# Mutating a minibinder against a multiubiquitin domain-containing protein

The target is a multiubiquitin domain-containing protein from Propionibacteriales, or possibly one domain of it.

Target sequence: MITATTETQKGPKHEVNLDGDVQPWPNPTITVPEIRGLAGWGEDQPVVMVDLKTNDERDLREDEVIDLKPGRGFSKKVKFKRGAK

Starting binder: SLSLEERARRAREEARGLLEGAPEEVERLVDAVLSGDEEKIEEALDLMEESPEKFEEYIKQSFAVIDRITDKEIRKSANELLRAIARWWRENQ

Modelled complex:
């Protein structure tokens, strides 16, 4: 069987929202290392996926492949804690 | 090049124009997050605690203002911090 020739494999362009910085992305999916590369984050920086309508978050595992859907964003997971009071 | 502190100060002035008519809670939280000043953040959260049922609404409005800040580095840092604050809030109440 001959490998299928890709006649029109380019789907619609997608966008990646990185802490409010929207960048184009050619694929319908993205990985965590690719997110870090686009954002300029360190190689071990934890990343969360965010539902931009609800602000619900989920930690991303290193080996996930994420579907790019409208209303999804990504953020660098930073720590916050209020003072002792 | 400008220091991060100076860039934050300029972003706060820009945000002031974007906050016309916004709730005081949103104005205070956005200002605090853009500055990164721990005391300002504590004061803004103390104010938020007076109307905790509105936190999600105010967070949404705060993100909308921050997303319009032109300085990319400040916008990203503020987004990250505000998201961390929202995460903390949900985990603690």
């Amino acid at each position: 069987m001959i490998t299928a020739t890709t006649e029109t494999q380019k789907g619609p362009k997608h966008e990646v929202n990185l802490d409010g910085d929207v960048q184009p992305w050619p694929n319908p999916t993205i990985t965590v290392p690719e997110i870090r590369g686009l954002a300029g984050w360190g190689e071990d920086q934890p990343v969360v996926m965010v539902d931009l309508k609800t602000n619900d978050e989920r930690d991303l595992r290193e080996d996930e492949v994420i579907d790019l859907k409208p209303g999804r964003g990504f953020s660098k997971k930073v720590k916050f804690k209020r003072g002792a009071k | 090049s400008l220091s991060l502190e100076e860039r934050a100060r300029r972003a706060r002035e820009e945000a002031r124009g974007l906050l016309e008519g916004a709730p005081e809670e949103v104005e205070r939280l956005v200002d605090a997050v853009l500055s990164g000043d721990e005391e300002k953040i504590e004061e803004a959260l103390d104010l938020m605690e007076e109307s905790p049922e509105k936190f999600e609404e105010y967070i949404k409005q705060s993100f909308a203002v921050i997303d319009r800040i032109t300085d990319k580095e400040i916008r990203k840092s503020a987004n990250e911090l505000l998201r961390a604050i929202a995460r903390w809030w949900r985990e603690n109440q």

All structures and outcomes here are model predictions rather than experimental results.

## Trial 1: A84D

A84D, in the binder's helix 5, is predicted to impair binding severely. The original alanine rests against target V78, while the aspartate variant cannot be placed on the target with confidence. Pressing a carboxylate against a hydrophobic side chain probably costs it water without supplying a partner. The starting design remains the parent sequence, the best so far and the base for the next mutation.

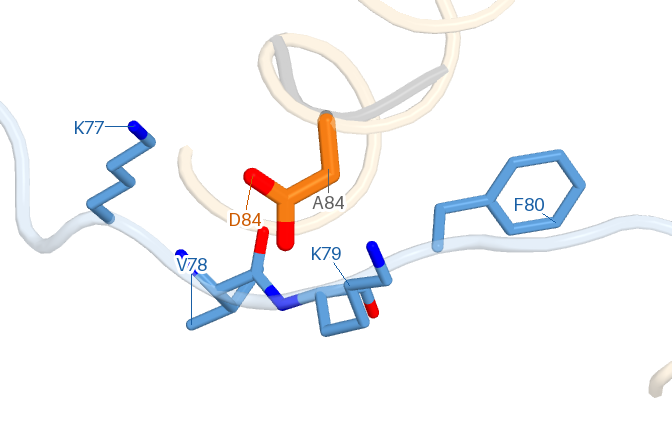
A84D laid onto the earlier design's pose near target V78 and F80, with the old side chain gray, the new one orange and target residues blue. Only one of the repeated predictions is pictured each time, with dashes for its possible hydrogen bonds; the discussion ignores those that don't recur across predictions.

## Trial 2: D46E

With D46E in helix 3, computed binding hardly moves. D46 forms a salt bridge with target R82, which the longer glutamate only grazes. Binder E42 also loses its backbone hydrogen bonds with target R82 and G83. These polar links seem dispensable, perhaps because other acidic residues remain nearby. D46 stays.

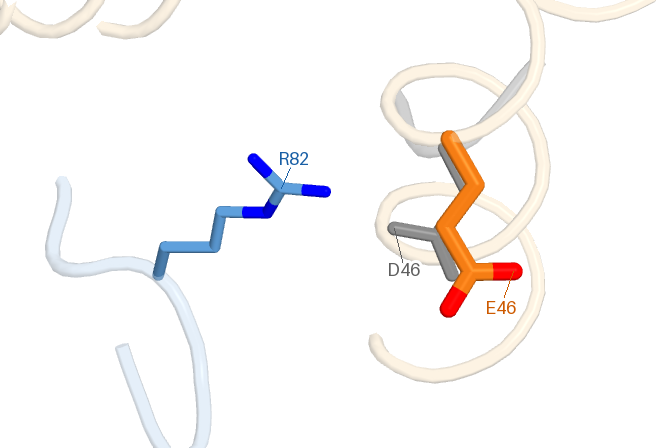
D46E beside target R82.

## Trial 3: L45A

The L45A variant is expected to be a weaker binder. From helix 3, the leucine lies against both F80 and R82 of the target, whereas alanine reaches only R82. Lost hydrophobic contact with the phenyl ring is the likely cost, and the leucine is retained.

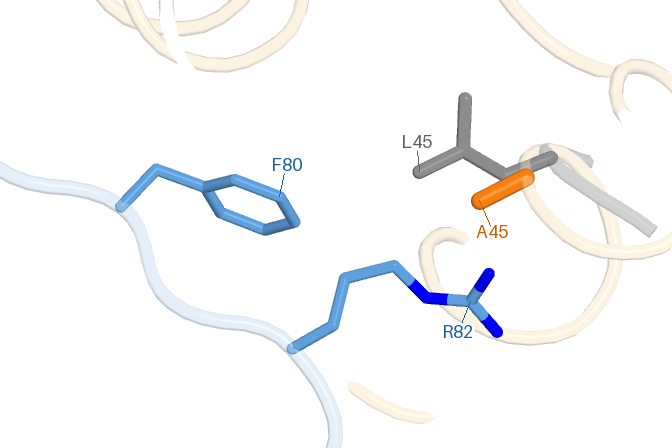
L45A with target F80 and R82.

## Trial 4: E56P

E56P leaves predicted binding essentially unchanged. Neither side chain at this helix 4 position makes lasting contact with the target. Elsewhere, binder R75 settles against target G20 and binder R90 pairs with target E57, to no net benefit. Proline often disrupts helices, so the tolerance is worth noticing, but the mutation is not kept.

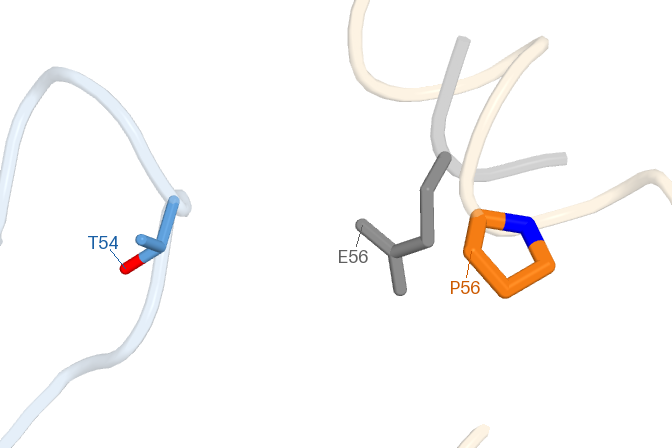
E56P, with target T54 shown.

## Trial 5: A84V

Computed binding goes down sharply with A84V. Valine keeps the alanine's contact with target V78 and adds target K79 and F80. Along helix 5, however, binder K76 loses its close contact with target D21, and binder N79 and E80 lose theirs with target D19. New links form to target N55 and E57 instead.

The branched side chain probably shifts how the helix sits. Together with A84D, this suggests a site with little room beyond a methyl group, so alanine stays.

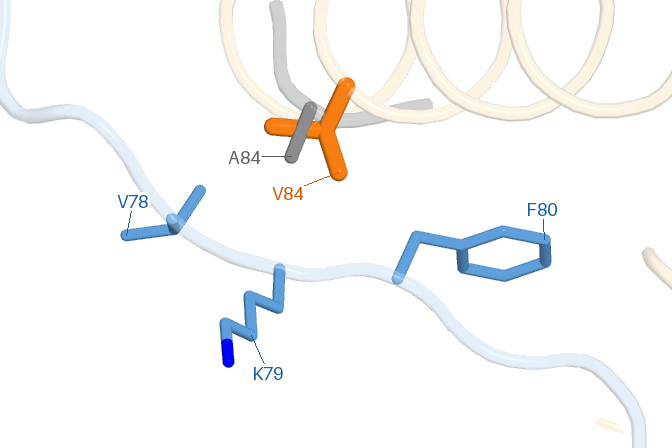
A84V among target V78, K79 and F80.

## Trial 6: R87D

R87D, also in helix 5, is expected to hurt a great deal. The arginine forms a salt bridge with target E57, lies alongside target K77 and hydrogen-bonds to the backbone of target V78. Aspartate gives all of this up and puts a negative charge near E57. Lost reach and repulsion probably both contribute, and the parent sequence keeps R87.

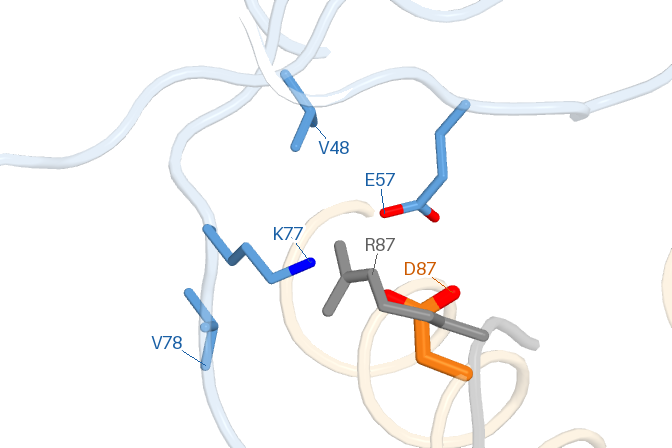
R87D near target E57, K77 and V78.

## Trial 7: R83A

A large drop in computed binding follows R83A. In the parent sequence, this helix 5 arginine leans on target V50; with alanine, the model finds no reliable arrangement of the complex. That modest contact hardly explains so large a loss, though the side chain's length or charge may help seat the helix. The mutation is discarded.

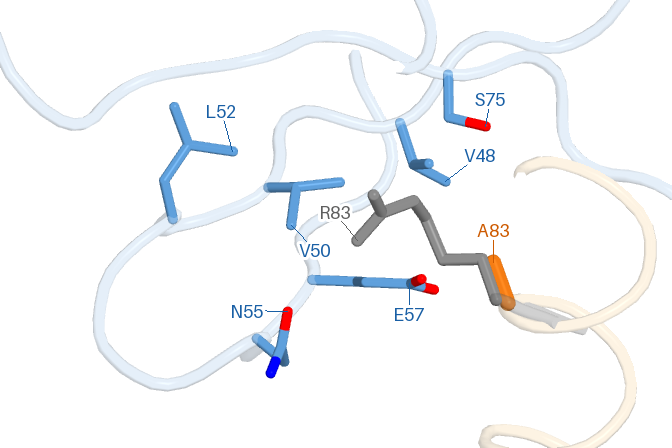
R83A with target V50, N55, E57 and their neighbors.

## Trial 8: R83M

R83M is predicted to diminish binding greatly. Methionine is long and could in principle replace the arginine's nonpolar contact with target V50, yet the binder's placement again becomes uncertain. Both substitutions remove the charged guanidinium group, which suggests that it matters on this partly acidic surface. R83 remains.

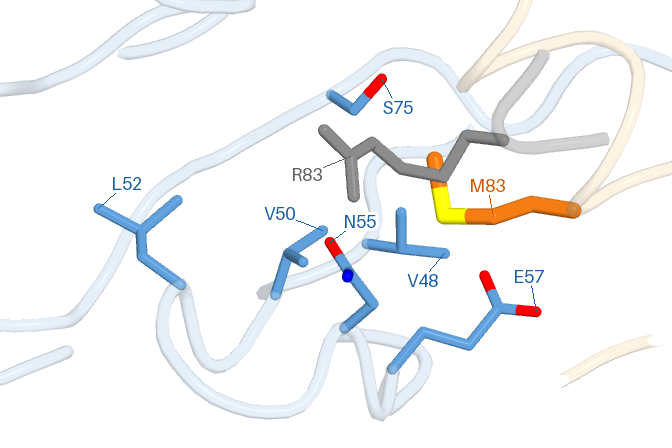
R83M near target V48, V50, N55 and E57.

## Trial 9: F63Y

F63Y, in helix 4, is predicted to improve binding. Both rings sit against target N55, and the variant gains a salt bridge between binder R83 and target D19. Tyrosine's hydroxyl may suit the polar surroundings, but no hydrogen bond to it appears, so the cause is uncertain. The F63Y variant becomes the parent sequence.

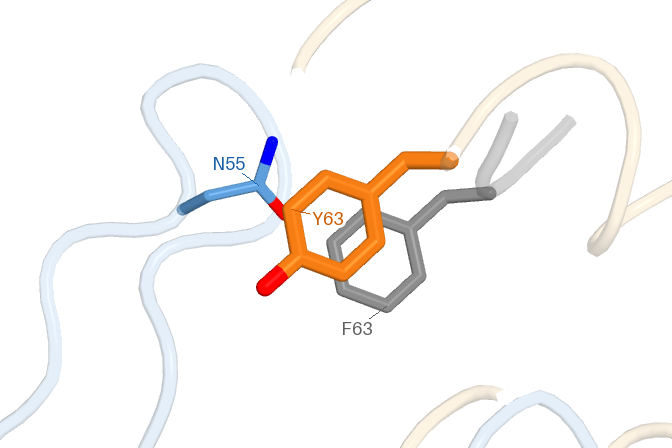
F63Y next to target N55.

## Trial 10: Y63D

Y63D is expected to make a much weaker binder. Where tyrosine lays its ring against target N55, the short aspartate scarcely reaches it. Since phenylalanine also makes this contact, the broad aromatic surface looks more important than polarity alone. An added negative charge may also be unwelcome near the target's acidic strand. Y63 stays.

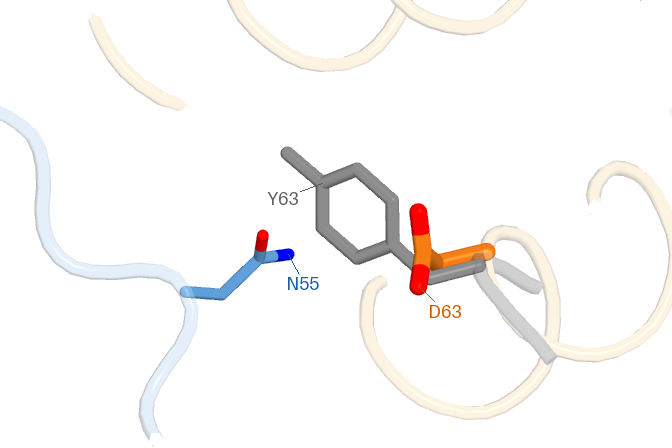
Y63D and target N55.

## Trial 11: D46E

Tried on the parent sequence that now carries Y63, D46E makes no real difference to computed binding. The salt bridge to target R82 again fades to a glancing contact, and binder E42 loses its backbone hydrogen bond with R82. Either acid appears acceptable here, and the aspartate is left in place.

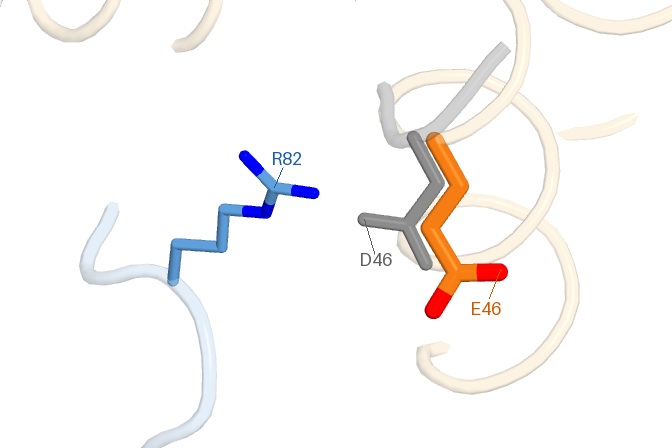
D46E in the Y63 background, with target R82.

## Trial 12: D46F

Computed binding goes down with D46F. Phenylalanine only brushes target R82, and the backbone hydrogen bond between binder E42 and R82 disappears. Farther away, binder R83 loses contacts with target D19 and E57, while binder K72 gains one with target D21.

Glutamate also gives up the R82 salt bridge without penalty, so that loss is an unlikely explanation. Removing the negative charge, or adding a bulky hydrophobe, fits better. The mutation is dropped.

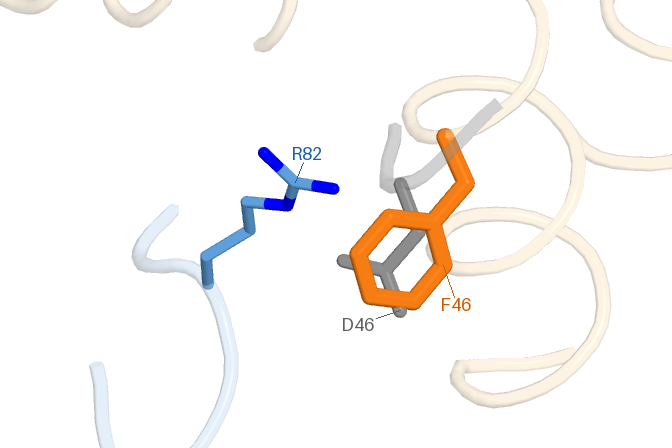
D46F beside target R82.

## Trial 13: E49Q

E49Q is expected neither to help nor to hurt. The helix 3 glutamate forms a salt bridge with target R82, while neutral glutamine makes no persistent target contact. The bridge between binder E80 and target K76 also goes. With binder E42 and D46 still available to R82, E49 is probably redundant. The parent sequence is unchanged.

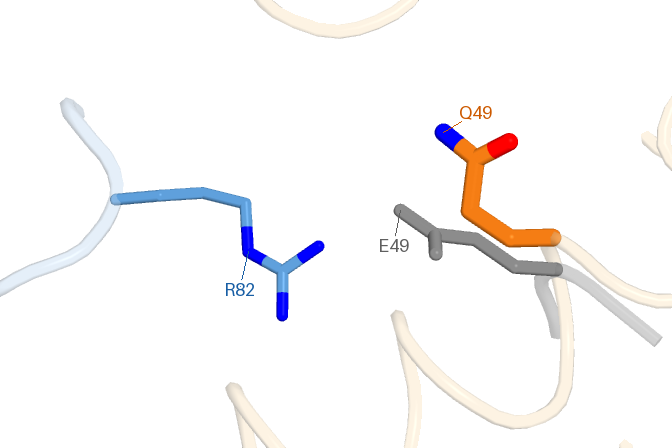
E49Q near target R82.

## Trial 14: E42D

Shortening E42 to aspartate in helix 3 is predicted to impair binding. The salt bridge and backbone hydrogen bond with target R82 survive, but the snug fit against R82 and the hydrogen bond to the backbone of target G83 do not. Those losses need not be the cause: aspartate also favors helices less and holds its charge closer to the backbone. E42 is kept.

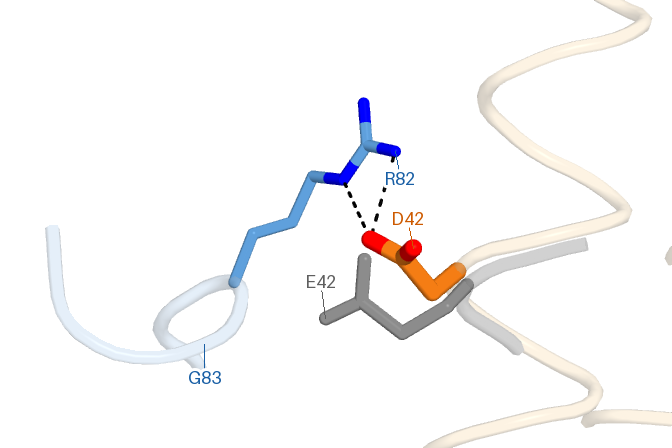
E42D with target R82 and G83.

## Trial 15: I85A

Computed binding falls steeply with I85A. The helix 5 isoleucine presses against target F80, which alanine can hardly reach. Binder E38 and A84 pick up contacts with that ring, while binder L45 loses its contact with target R82 and binder E42 its backbone hydrogen bond to it. The pocket around F80 seems to rearrange without replacing the missing hydrophobic bulk, so I85 stays.

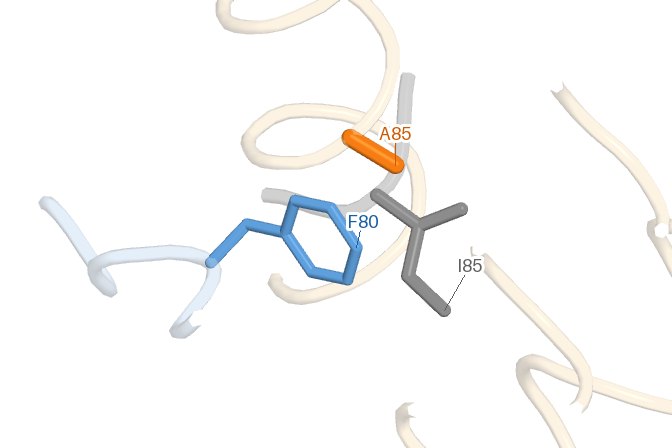
I85A facing target F80.

## Trial 16: E80R

E80R, a charge reversal in helix 5, is predicted to boost binding. The glutamate pairs with target K76 but sits close to the like-charged target D19. Arginine reverses this, bridging to D19 and accepting a positive neighbor in K76, while still lying against target K76 and V78.

Binder R83 gains a contact with target N55 and a salt bridge to target E57. Binder R87 also moves against E57, letting go of target K77 and the V78 backbone. Matching the surrounding acidic surface apparently outweighs the lost pairing with K76. E80R joins F63Y in the parent sequence.

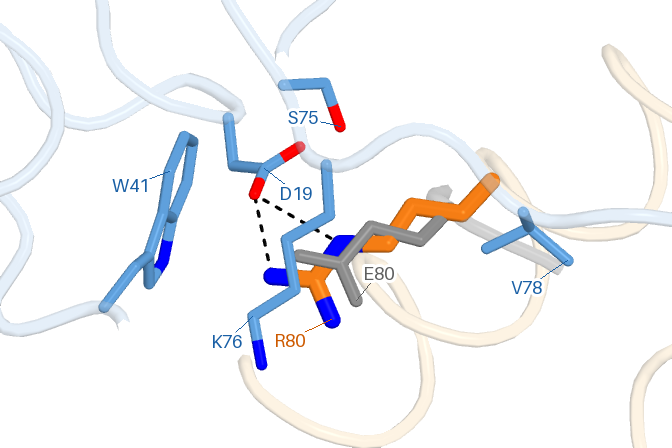
E80R among target D19, K76 and V78.

## Trial 17: E42A

Predicted binding holds steady with E42A. Alanine gives up the glutamate's salt bridge and hydrogen bonds with target R82 and G83, retaining only a faint touch on R82. Binder R83 also loses its bridge to target D19.

Lost contacts therefore explain the E42D result poorly. Alanine and glutamate both suit helices better than aspartate, which could account for the pattern, although the parent sequence differs between the trials. E42A is not adopted.

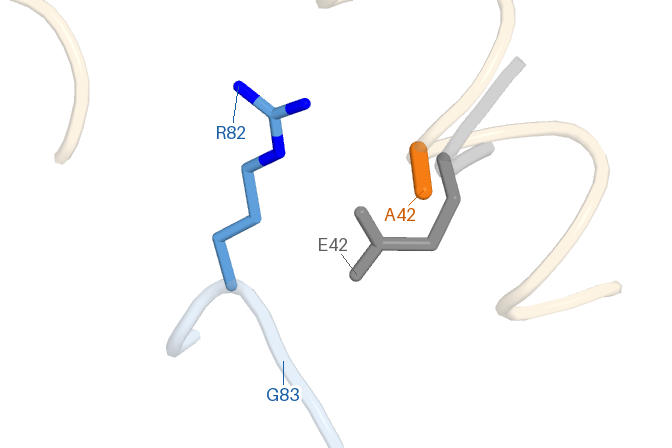
E42A beside target R82 and G83.

## Trial 18: L45Y

The L45Y variant is expected to bind about as well as the parent sequence. Tyrosine covers target F80 and R82 just as leucine does. Binder W88 gains a contact with target K81, while the links from binder E42 to target G83 and from binder R83 to target D19 are lost. Considering L45A too, this position seems to need bulk without being particular about shape. L45 stays.

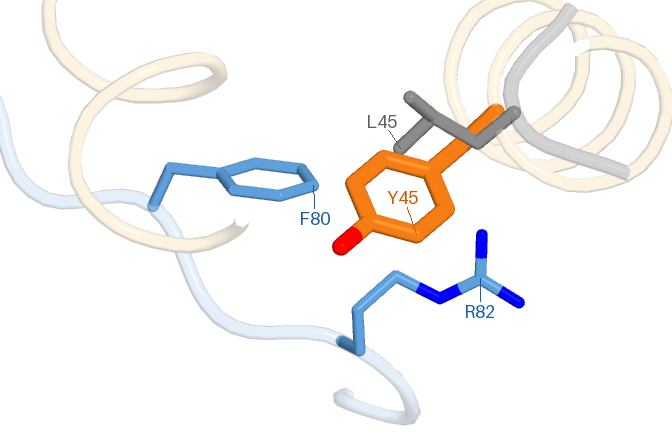
L45Y against target F80 and R82.

## The resulting design

The best design carries F63Y and E80R. Its interface is modelled with confidence, and it is predicted to bind far more strongly than the starting design.

Final binder: SLSLEERARRAREEARGLLEGAPEEVERLVDAVLSGDEEKIEEALDLMEESPEKFEEYIKQSYAVIDRITDKEIRKSANRLLRAIARWWRENQ

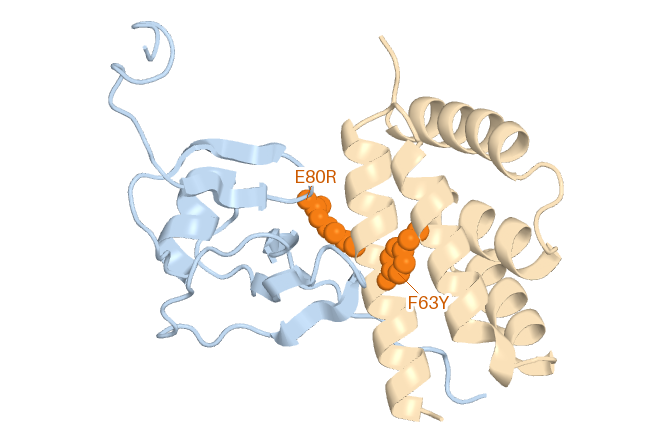
The whole final complex, with the target pale blue, the binder pale orange and the side chains that differ from the start as orange spheres.

## What this target wants from a binder

The predictions favor a hydrophobic pocket around target F80, built from binder I41, L45, I85 and W88. Alanine at 45 or 85 lowers computed binding, while 45 accepts tyrosine; I41 and W88 are untested. Binder position 84, against target V78, does best as alanine, with both aspartate and valine strongly disfavored.

They also favor arginines at binder positions 80, 83 and 87, facing target D19, E57 and D59. Avoid an acid at 80 or 87, and do not count on methionine to replace R83. Binder K72, K76 and R90 extend this positive face to target D21 and D56, though they too are untested. At binder position 63, an aromatic ring against target N55 is preferred, with tyrosine ahead of phenylalanine and aspartate far behind.

The binder's acids around target R82 are more forgiving. E42A, D46E and E49Q each give up a salt bridge at no clear predicted cost, but aspartate at 42 and phenylalanine at 46 are best avoided.